# Antibody Fv variants against an aryl carrier protein

The starting design was an antibody Fv modelled against the bifunctional isochorismate lyase / aryl carrier protein, of which the sequence below may be a single domain. All structures and changes in binding come from computation, not from experiment.

Target: MKPQKWTLEQIQQAVAEQLKIESNEIQDDDNLLLLGLDSVSLMTLVGQWRDAGANIEFQDLIEEPTLRDWLQRLND

Starting design: VH: QITLKESGPTLVKPTQTLTLTCTVSGFSLTSYVVHWIRQPPGKALEWLGVITDRGVKRYNAAFMSRLTITKDNSKNQVVLTMNNMDPVDTATYYCARSTIRDSYLDYWGQGTLVTVSS VL: DIQMTQSPSSLSASVGDRVTITCKASQDVYKFLAWYQQKPGKAPKLLIYDASKRFTGVPDRFSGSGYGTDFTFTISSLQPEDIATYFCQQYLFGSQTFGQGTKLEIK

Folding the sequences together gives this model.
Amino acid sequence: MKPQKWTLEQIQQAVAEQLKIESNEIQDDDNLLLLGLDSVSLMTLVGQWRDAGANIEFQDLIEEPTLRDWLQRLND
Amino acid sequence: QITLKESGPTLVKPTQTLTLTCTVSGFSLTSYVVHWIRQPPGKALEWLGVITDRGVKRYNAAFMSRLTITKDNSKNQVVLTMNNMDPVDTATYYCARSTIRDSYLDYWGQGTLVTVSS
Amino acid sequence: DIQMTQSPSSLSASVGDRVTITCKASQDVYKFLAWYQQKPGKAPKLLIYDASKRFTGVPDRFSGSGYGTDFTFTISSLQPEDIATYFCQQYLFGSQTFGQGTKLEIK
């Protein structure tokens, strides 16, 4: 069962798990690729979110690489 | 006018620690990201590392055991420290900036040549 | 690391010629490719970002194209002041790498 809307906290936690850091170390406007998300980590997140019903593509996330952008894109 | 300027020693002996300071003007270190890059004479540019607007640091794996980048936002300074210098580390060292979102390097300092020699 | 292979390593051309330089990435870097001009003894200057976008103040004769692994930089009509070394840079993810450069001379 998919959520109706993703929350910033859910996205932040998923990213923090991939980076192996605490979620409060990630701010809304941080460049997540510069923080260390690599292609494998990002594909994992895309796969998880698509399995949960998001209509997103890998390119959409890398071109706009912040939690704030991803929140908006996931909830489109 | 956006400027970055590298300063520090031009001659360092093998095994010594290099400390370079990048002083910036025309933008805030709380709004932009600063990178360090070097260019050995006649060779390709090498990215060394970065410090973000929020102070997160990333280093090239080849250098990360010897490299530290810090900054002081109020002084408009970014500092590179590189331990255990060797003659192969002779290069021109640059600081350059990028935006928070995009890591292409829009403005560069003039560079400073550091020679590592006995 | 993503390796950038740039060719040719040097070339000579006449004023008014069309000049083409290529850059190949060892893996997909999407649009995240920039081109720089570096004159002797000077810092690099950004010309092209996101593979094809000209940076502010860059003359129209400079252009870039490509996506993924194969990228092209073009000077449509070479000018005397274009003598320089040109190089590409990938900036996908946290590590960044540069091509070895193409030295451009005017005959």

Numbering is sequential along each chain, with antibody residues marked heavy or light. The heavy chain covered the target loop around Leu34 and Leu35 with its own Val33, Val56 and Arg58, while heavy Arg101 formed salt bridges with target Glu64 and Asp69. Light Tyr30 and Phe32 rested on the target helix bearing Ile62, and light Phe93 lay against target Leu33, Asp38 and Ser39.

## The loop around target Leu34 and its acidic surroundings

Heavy Ile100→Thr left predicted binding about the same and was not kept. Isoleucine had a backbone hydrogen bond to target Asn31, whereas threonine only grazed Asn31 and Leu34, at no evident cost.

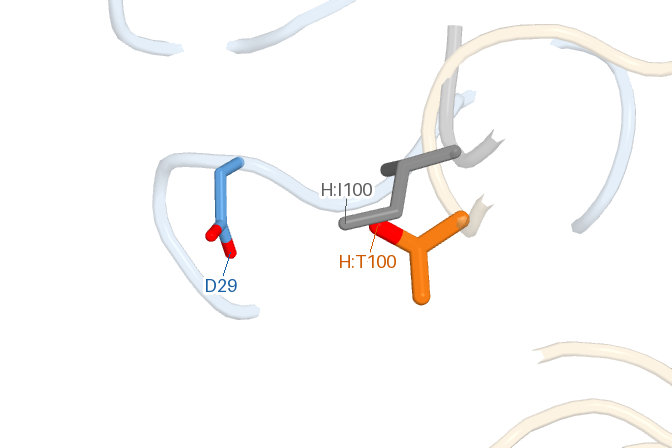
Heavy Ile100→Thr near target Asp29, with the old side chain gray, the new one orange and the target residue blue. These views use one predicted model apiece and draw its polar contacts as dashes; the description keeps to bonds found in a majority of the models.

Heavy Val33→Leu performed on a par with the starting design in silico and was set aside. Valine had packed against target Leu34, which the longer leucine hardly reached.

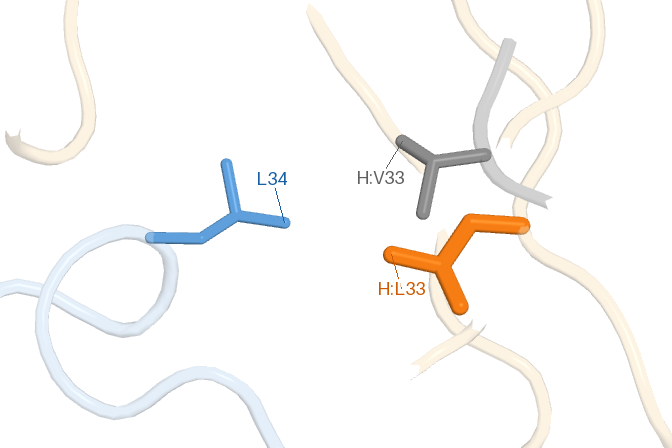
Heavy Val33→Leu beside target Leu34.

Heavy Arg54→Leu + heavy Arg101→Tyr + light Phe32→Tyr + light Gly94→Glu was predicted to destabilize the complex greatly. No reliable pose emerged, so the new contacts are unknown. Removing arginines that had paired with target Asp30, Glu64 and Asp69, while adding a negative charge, plausibly suited this acidic surface poorly.

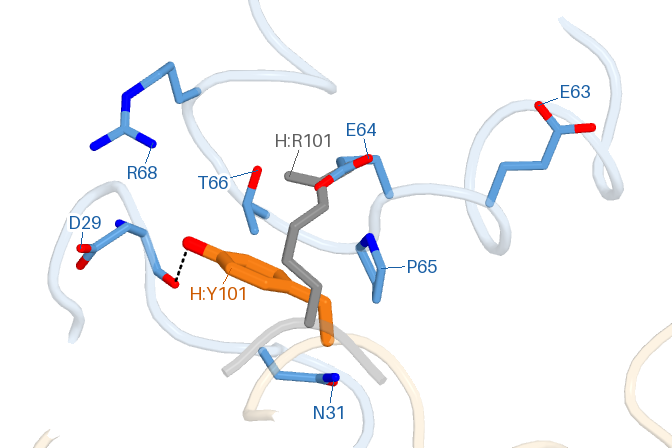
Heavy Arg101→Tyr near target Asn31, Glu64 and Thr66.

Light Lys31→Asn was computed to be neutral and was not kept. The lysine had only brushed target Glu63, and asparagine found no lasting partner. Heavy Arg101 lost its salt bridge to target Asp69 and light Phe93 its packing on target Leu33, without apparent penalty.

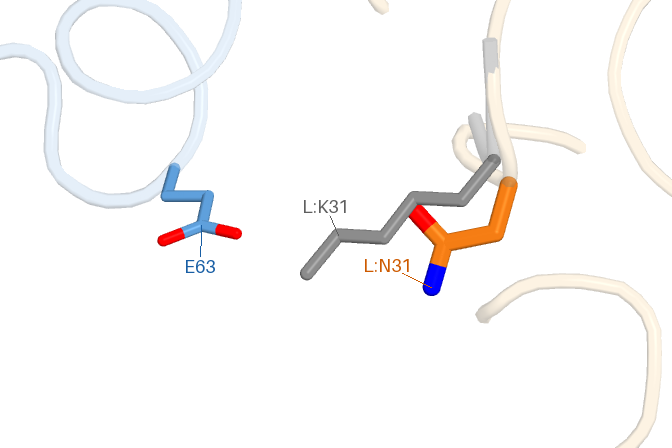
Light Lys31→Asn near target Glu63.

Light Gly94→Ala was predicted to strengthen binding, and this mutant became the working design. Glycine had scarcely met target Leu33 and Leu34; alanine made a backbone-to-backbone hydrogen bond with Leu33 and packed against Leu34. Its methyl group probably filled a small hydrophobic gap. Heavy Val50 also gained contact with target Leu34 and heavy Arg101 with target Thr66, while light Tyr30 left target Phe58.

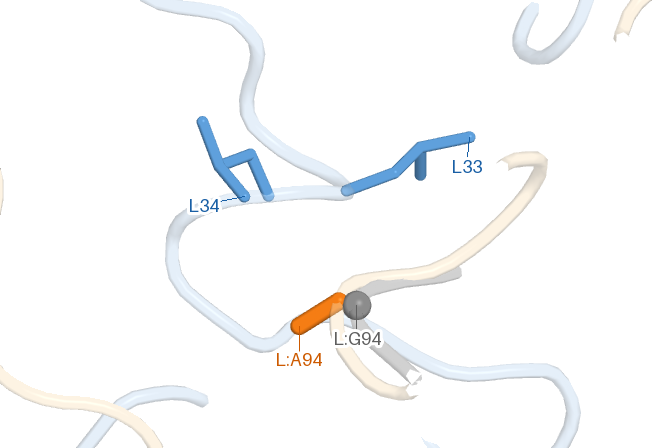
Light Gly94→Ala beside target Leu33 and Leu34.

Heavy Ile100→Val outperformed the working design in silico and was carried forward. Both residues made the same main-chain hydrogen bond with target Asn31, so the local contacts do not explain the gain. A new hydrogen bond from heavy Arg58 to the backbone of target Leu35 may have contributed.

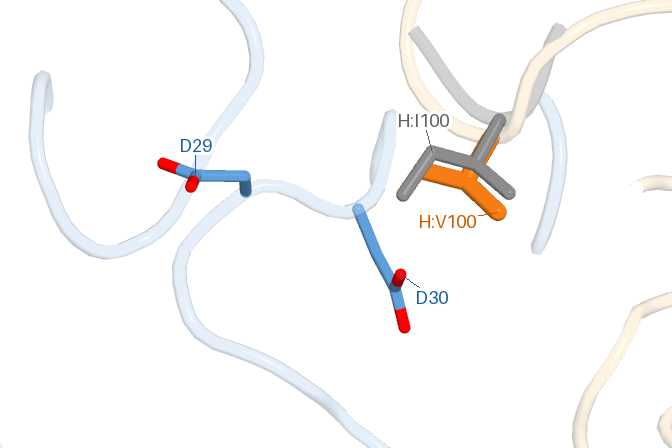
Heavy Ile100→Val near target Asp29 and Asp30.

## From the target's leucines to its Ile62 helix

Heavy Asp53→Ser + heavy Arg54→Gly + heavy Ser103→Ala + light Phe32→Tyr was predicted to stabilize the complex and became the working design. Heavy Ser53 removed a negative charge close to target Asp30, heavy Gly54 gave up the arginine's contacts with target Gln27, and heavy Ala103 packed on target Leu34 as serine had. Light Tyr32 stayed against target Ile62 and added hydrogen bonds to the backbone of Ile62 and Glu63. Reduced repulsion and the new hydroxyl are both plausible contributors, but neither was tested alone.

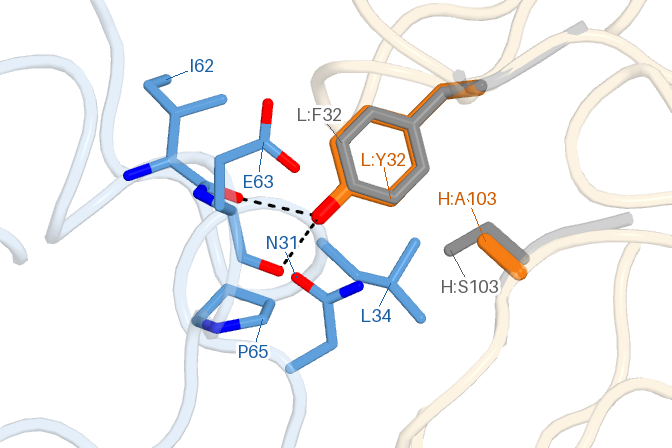
Light Phe32→Tyr and heavy Ser103→Ala with target Leu34, Ile62 and Glu63.

Heavy Val56→Ile + heavy Arg58→Asn + heavy Ala103→Ser + light Ala94→Gly was computed to be unfavorable. Heavy Ile56 added packing on target Glu25 and Ile26, while heavy Asn58 lost target Gly36 and bonded to the backbone of Leu34 instead of Leu35. Both alanines' packing on target Leu34 disappeared, as did the hydrogen bond from light Tyr67 to target Glu63. Thinner cover of Leu34 is one possible cause.

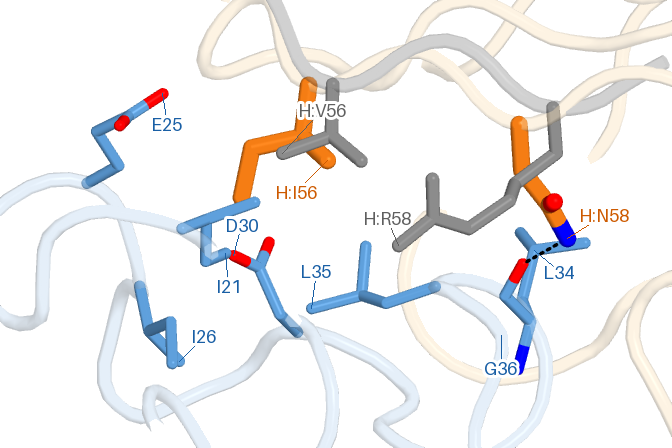
Heavy Arg58→Asn and Val56→Ile with target Glu25, Ile26, Leu34, Leu35 and Gly36.

With light Tyr30→Leu, binding was predicted to weaken. Leucine kept target Ile62 but lost Gln59. Hydrogen bonds from light Tyr32 to target Ile62 and from light Tyr67 to target Gln59 and Glu63 also vanished, suggesting that the aromatic ring had helped seat its neighbors on the helix.

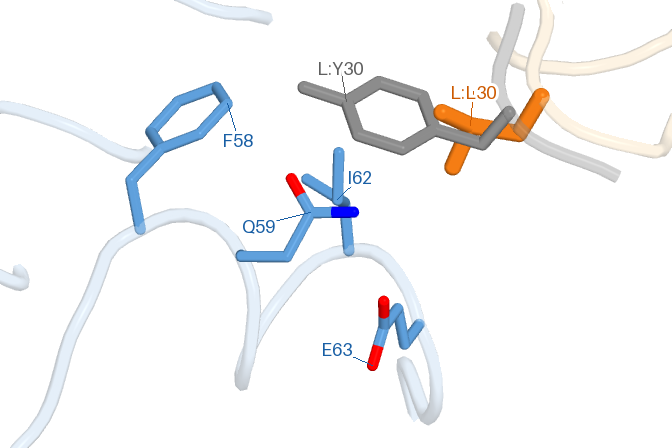
Light Tyr30→Leu with target Phe58, Gln59, Ile62 and Glu63.

Heavy Val50→Ala + heavy Val100→Phe + heavy Arg101→Phe + light Tyr30→Asn underperformed by a wide margin in silico. The mutant could not be placed on the target with confidence. Phenylalanine cannot reproduce the salt bridges of heavy Arg101, and asparagine offers less packing surface than light Tyr30, though the individual effects cannot be separated.

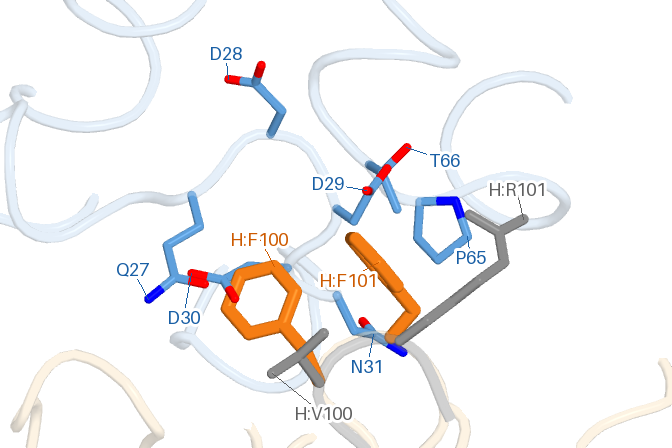
Heavy Val100→Phe and Arg101→Phe, laid onto the working design's pose, near target Asp29, Asn31 and Thr66.

## The acidic rim

Light Lys31→Tyr made little difference to predicted stability and was not adopted. Unlike the lysine, tyrosine packed against target Glu63 and hydrogen-bonded to its backbone. Heavy Arg101 gained contact with target Pro65 but lost its salt bridge to Glu64, so gains and losses may have cancelled.

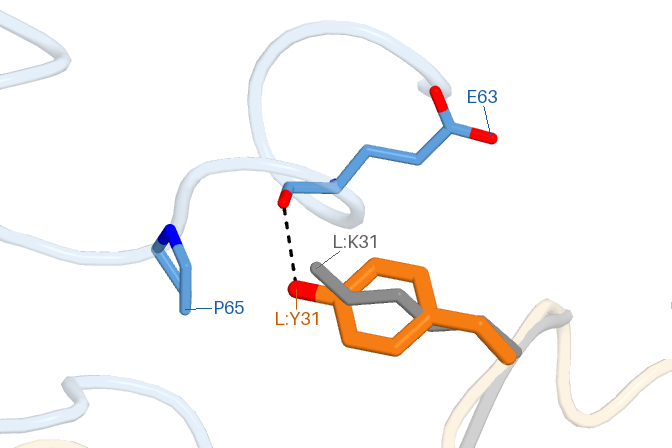
Light Lys31→Tyr near target Glu63 and Pro65.

Heavy Val100→Lys roughly matched the working design in silico, so valine stayed. Lysine kept the main-chain bond to target Asn31, replaced packing on Asp29 with a salt bridge and hydrogen-bonded to Gln27. The cost of desolvating and ordering a flexible side chain may have offset these polar contacts.

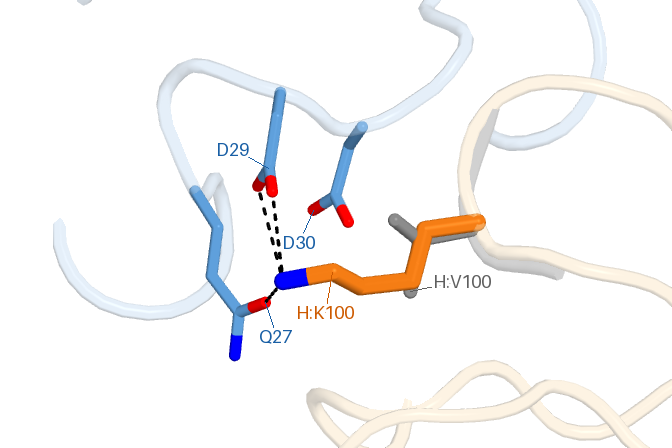
Heavy Val100→Lys with target Gln27, Asp29 and Asp30.

Heavy Thr30→Tyr + heavy Val50→Tyr + heavy Arg101→Gln + light Tyr32→Leu was computed to be highly unfavorable. Heavy Tyr30 only skimmed target Gln27, and heavy Tyr50 bonded to the backbone of target Leu34. Heavy Gln101 kept the bond to target Asn31 and reached the backbone of Asp29, but the salt bridges to Glu64 and Asp69 were gone. Light Leu32 made no stable contact, and light Tyr67 lost its hydrogen bonds. Together these losses probably outweighed the new bonds.

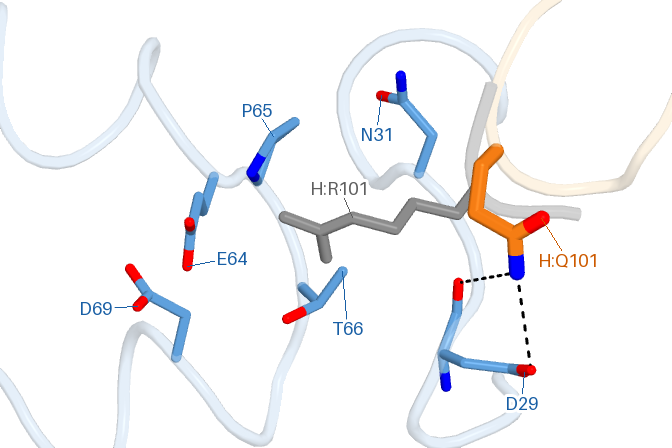
Heavy Arg101→Gln with target Asp29, Asn31, Glu64 and Asp69.

## The hydrophobic patch from target Leu33 to Leu35

Heavy Val33→Tyr was predicted to destabilize the complex. Tyrosine still packed on target Leu34 and added packing and a hydrogen bond with Asp30, but light Tyr30 lost target Gln59. The bulky ring may have shifted how the Fv sat.

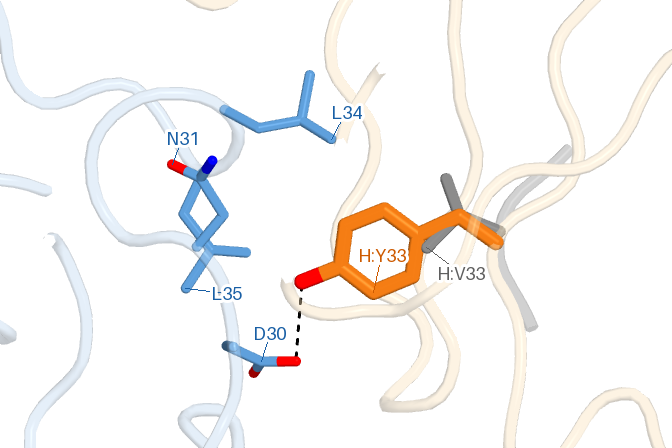
Heavy Val33→Tyr with target Asp30 and Leu34.

For light Phe93→Tyr, predicted binding hardly moved, and phenylalanine was retained. Either ring lay against target Leu33, Asp38 and Ile62, with tyrosine exchanging Leu37 for Ser39. The hydroxyl appeared to add little.

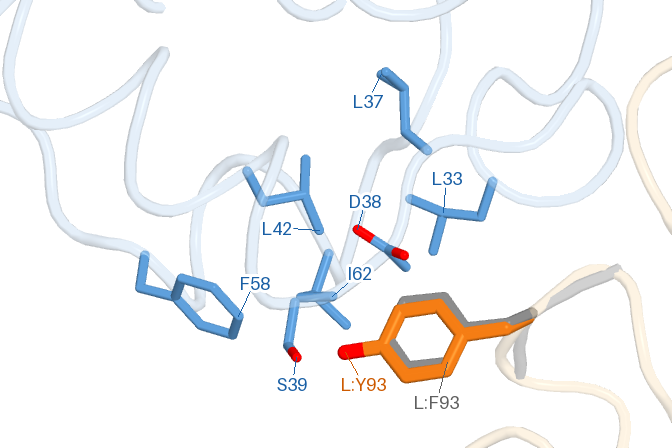
Light Phe93→Tyr with target Leu33, Leu37, Asp38, Ser39 and Ile62.

The heavy Val56→Tyr mutant underperformed in silico. Tyrosine kept the packing on target Leu35, reached Ile21 and hydrogen-bonded to the Leu35 backbone. Heavy Arg58 lost its own bond to that backbone, so the larger residue may have displaced a useful neighbor.

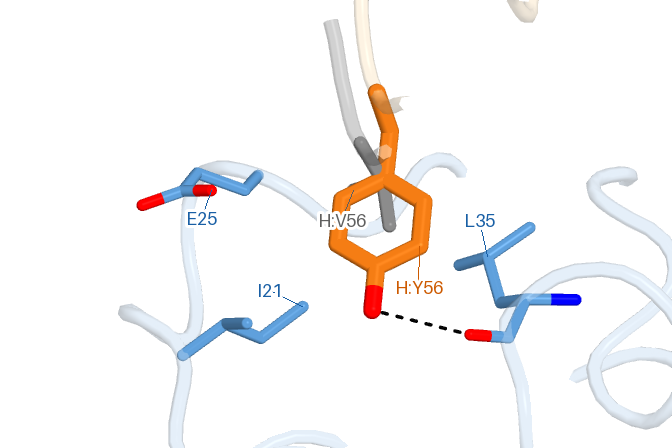
Heavy Val56→Tyr with target Ile21, Glu25 and Leu35.

Heavy Val33→Leu, this time made in the working design, was predicted to weaken binding. Packing on target Leu34 again dwindled to a marginal touch. The same substitution had been neutral in the starting design, so its cost apparently depended on the surrounding residues.

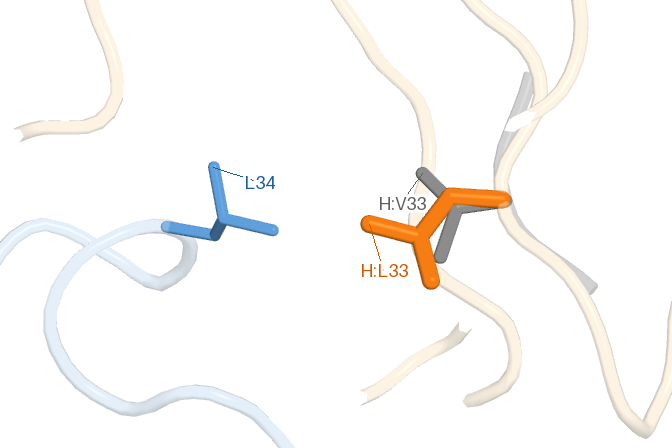
Heavy Val33→Leu next to target Leu34.

Heavy Gly54→Arg + heavy Arg101→Trp + heavy Ala103→Trp + light Ala94→Leu was predicted to weaken binding sharply. Heavy Arg54 packed on target Gln27, and heavy Trp101 lay against target Asp29 but lacked the arginine's salt bridges. Heavy Trp103 and light Leu94 still met target Leu34, yet heavy Val33 lost that leucine, and heavy Thr52 and Arg58 lost their packing on target Leu35. Crowding and lost charge pairing may both have contributed.

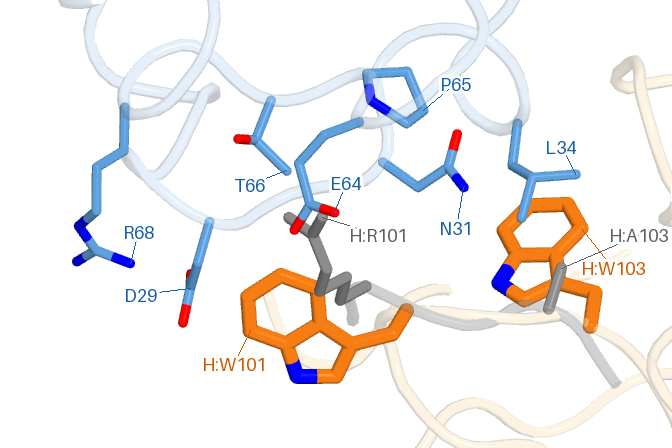
Heavy Arg101→Trp and Ala103→Trp with target Asp29, Asn31, Leu34 and Glu64.

## The whole interface

The best design carried heavy Asp53→Ser + heavy Arg54→Gly + heavy Ile100→Val + heavy Ser103→Ala + light Phe32→Tyr + light Gly94→Ala. It far outperformed the starting design in silico, and its interface was predicted with confidence.

Final design: VH: QITLKESGPTLVKPTQTLTLTCTVSGFSLTSYVVHWIRQPPGKALEWLGVITSGGVKRYNAAFMSRLTITKDNSKNQVVLTMNNMDPVDTATYYCARSTVRDAYLDYWGQGTLVTVSS VL: DIQMTQSPSSLSASVGDRVTITCKASQDVYKYLAWYQQKPGKAPKLLIYDASKRFTGVPDRFSGSGYGTDFTFTISSLQPEDIATYFCQQYLFASQTFGQGTKLEIK

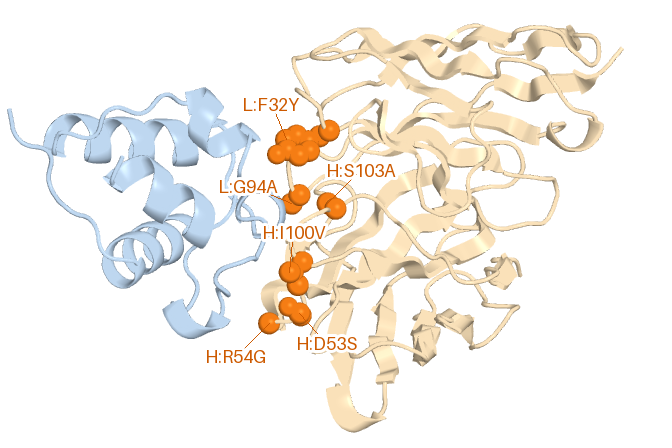
The final complex, with the target pale blue, the Fv pale orange and side chains that differ from the start as orange spheres.

The predictions favor compact hydrophobic side chains around target Leu33, Leu34 and Leu35: valine at heavy 33 and 56 and alanine at light 94. Heavy Ala103 and Arg58 belong to the same patch, though they were varied only in combinations. Around target Ile62, the models favor aromatic rings, with tyrosine at light 30 and 32 and phenylalanine or tyrosine at light 93, supported by hydrogen bonds from the framework residue light Tyr67.

At the acidic rim, they favor keeping heavy Arg101 opposite target Glu64 and Asp69. Every mutant lacking it fared far worse, although each carried other substitutions. Heavy 100 binds target Asn31 through its backbone in the models, and valine and lysine served about equally there. Small, uncharged residues at heavy 53 and 54 were part of a favorable combination. The predictions argue against bulky residues over the target's leucines, against new contacts that displace existing ones and, more tentatively, against negative charge near its carboxylates.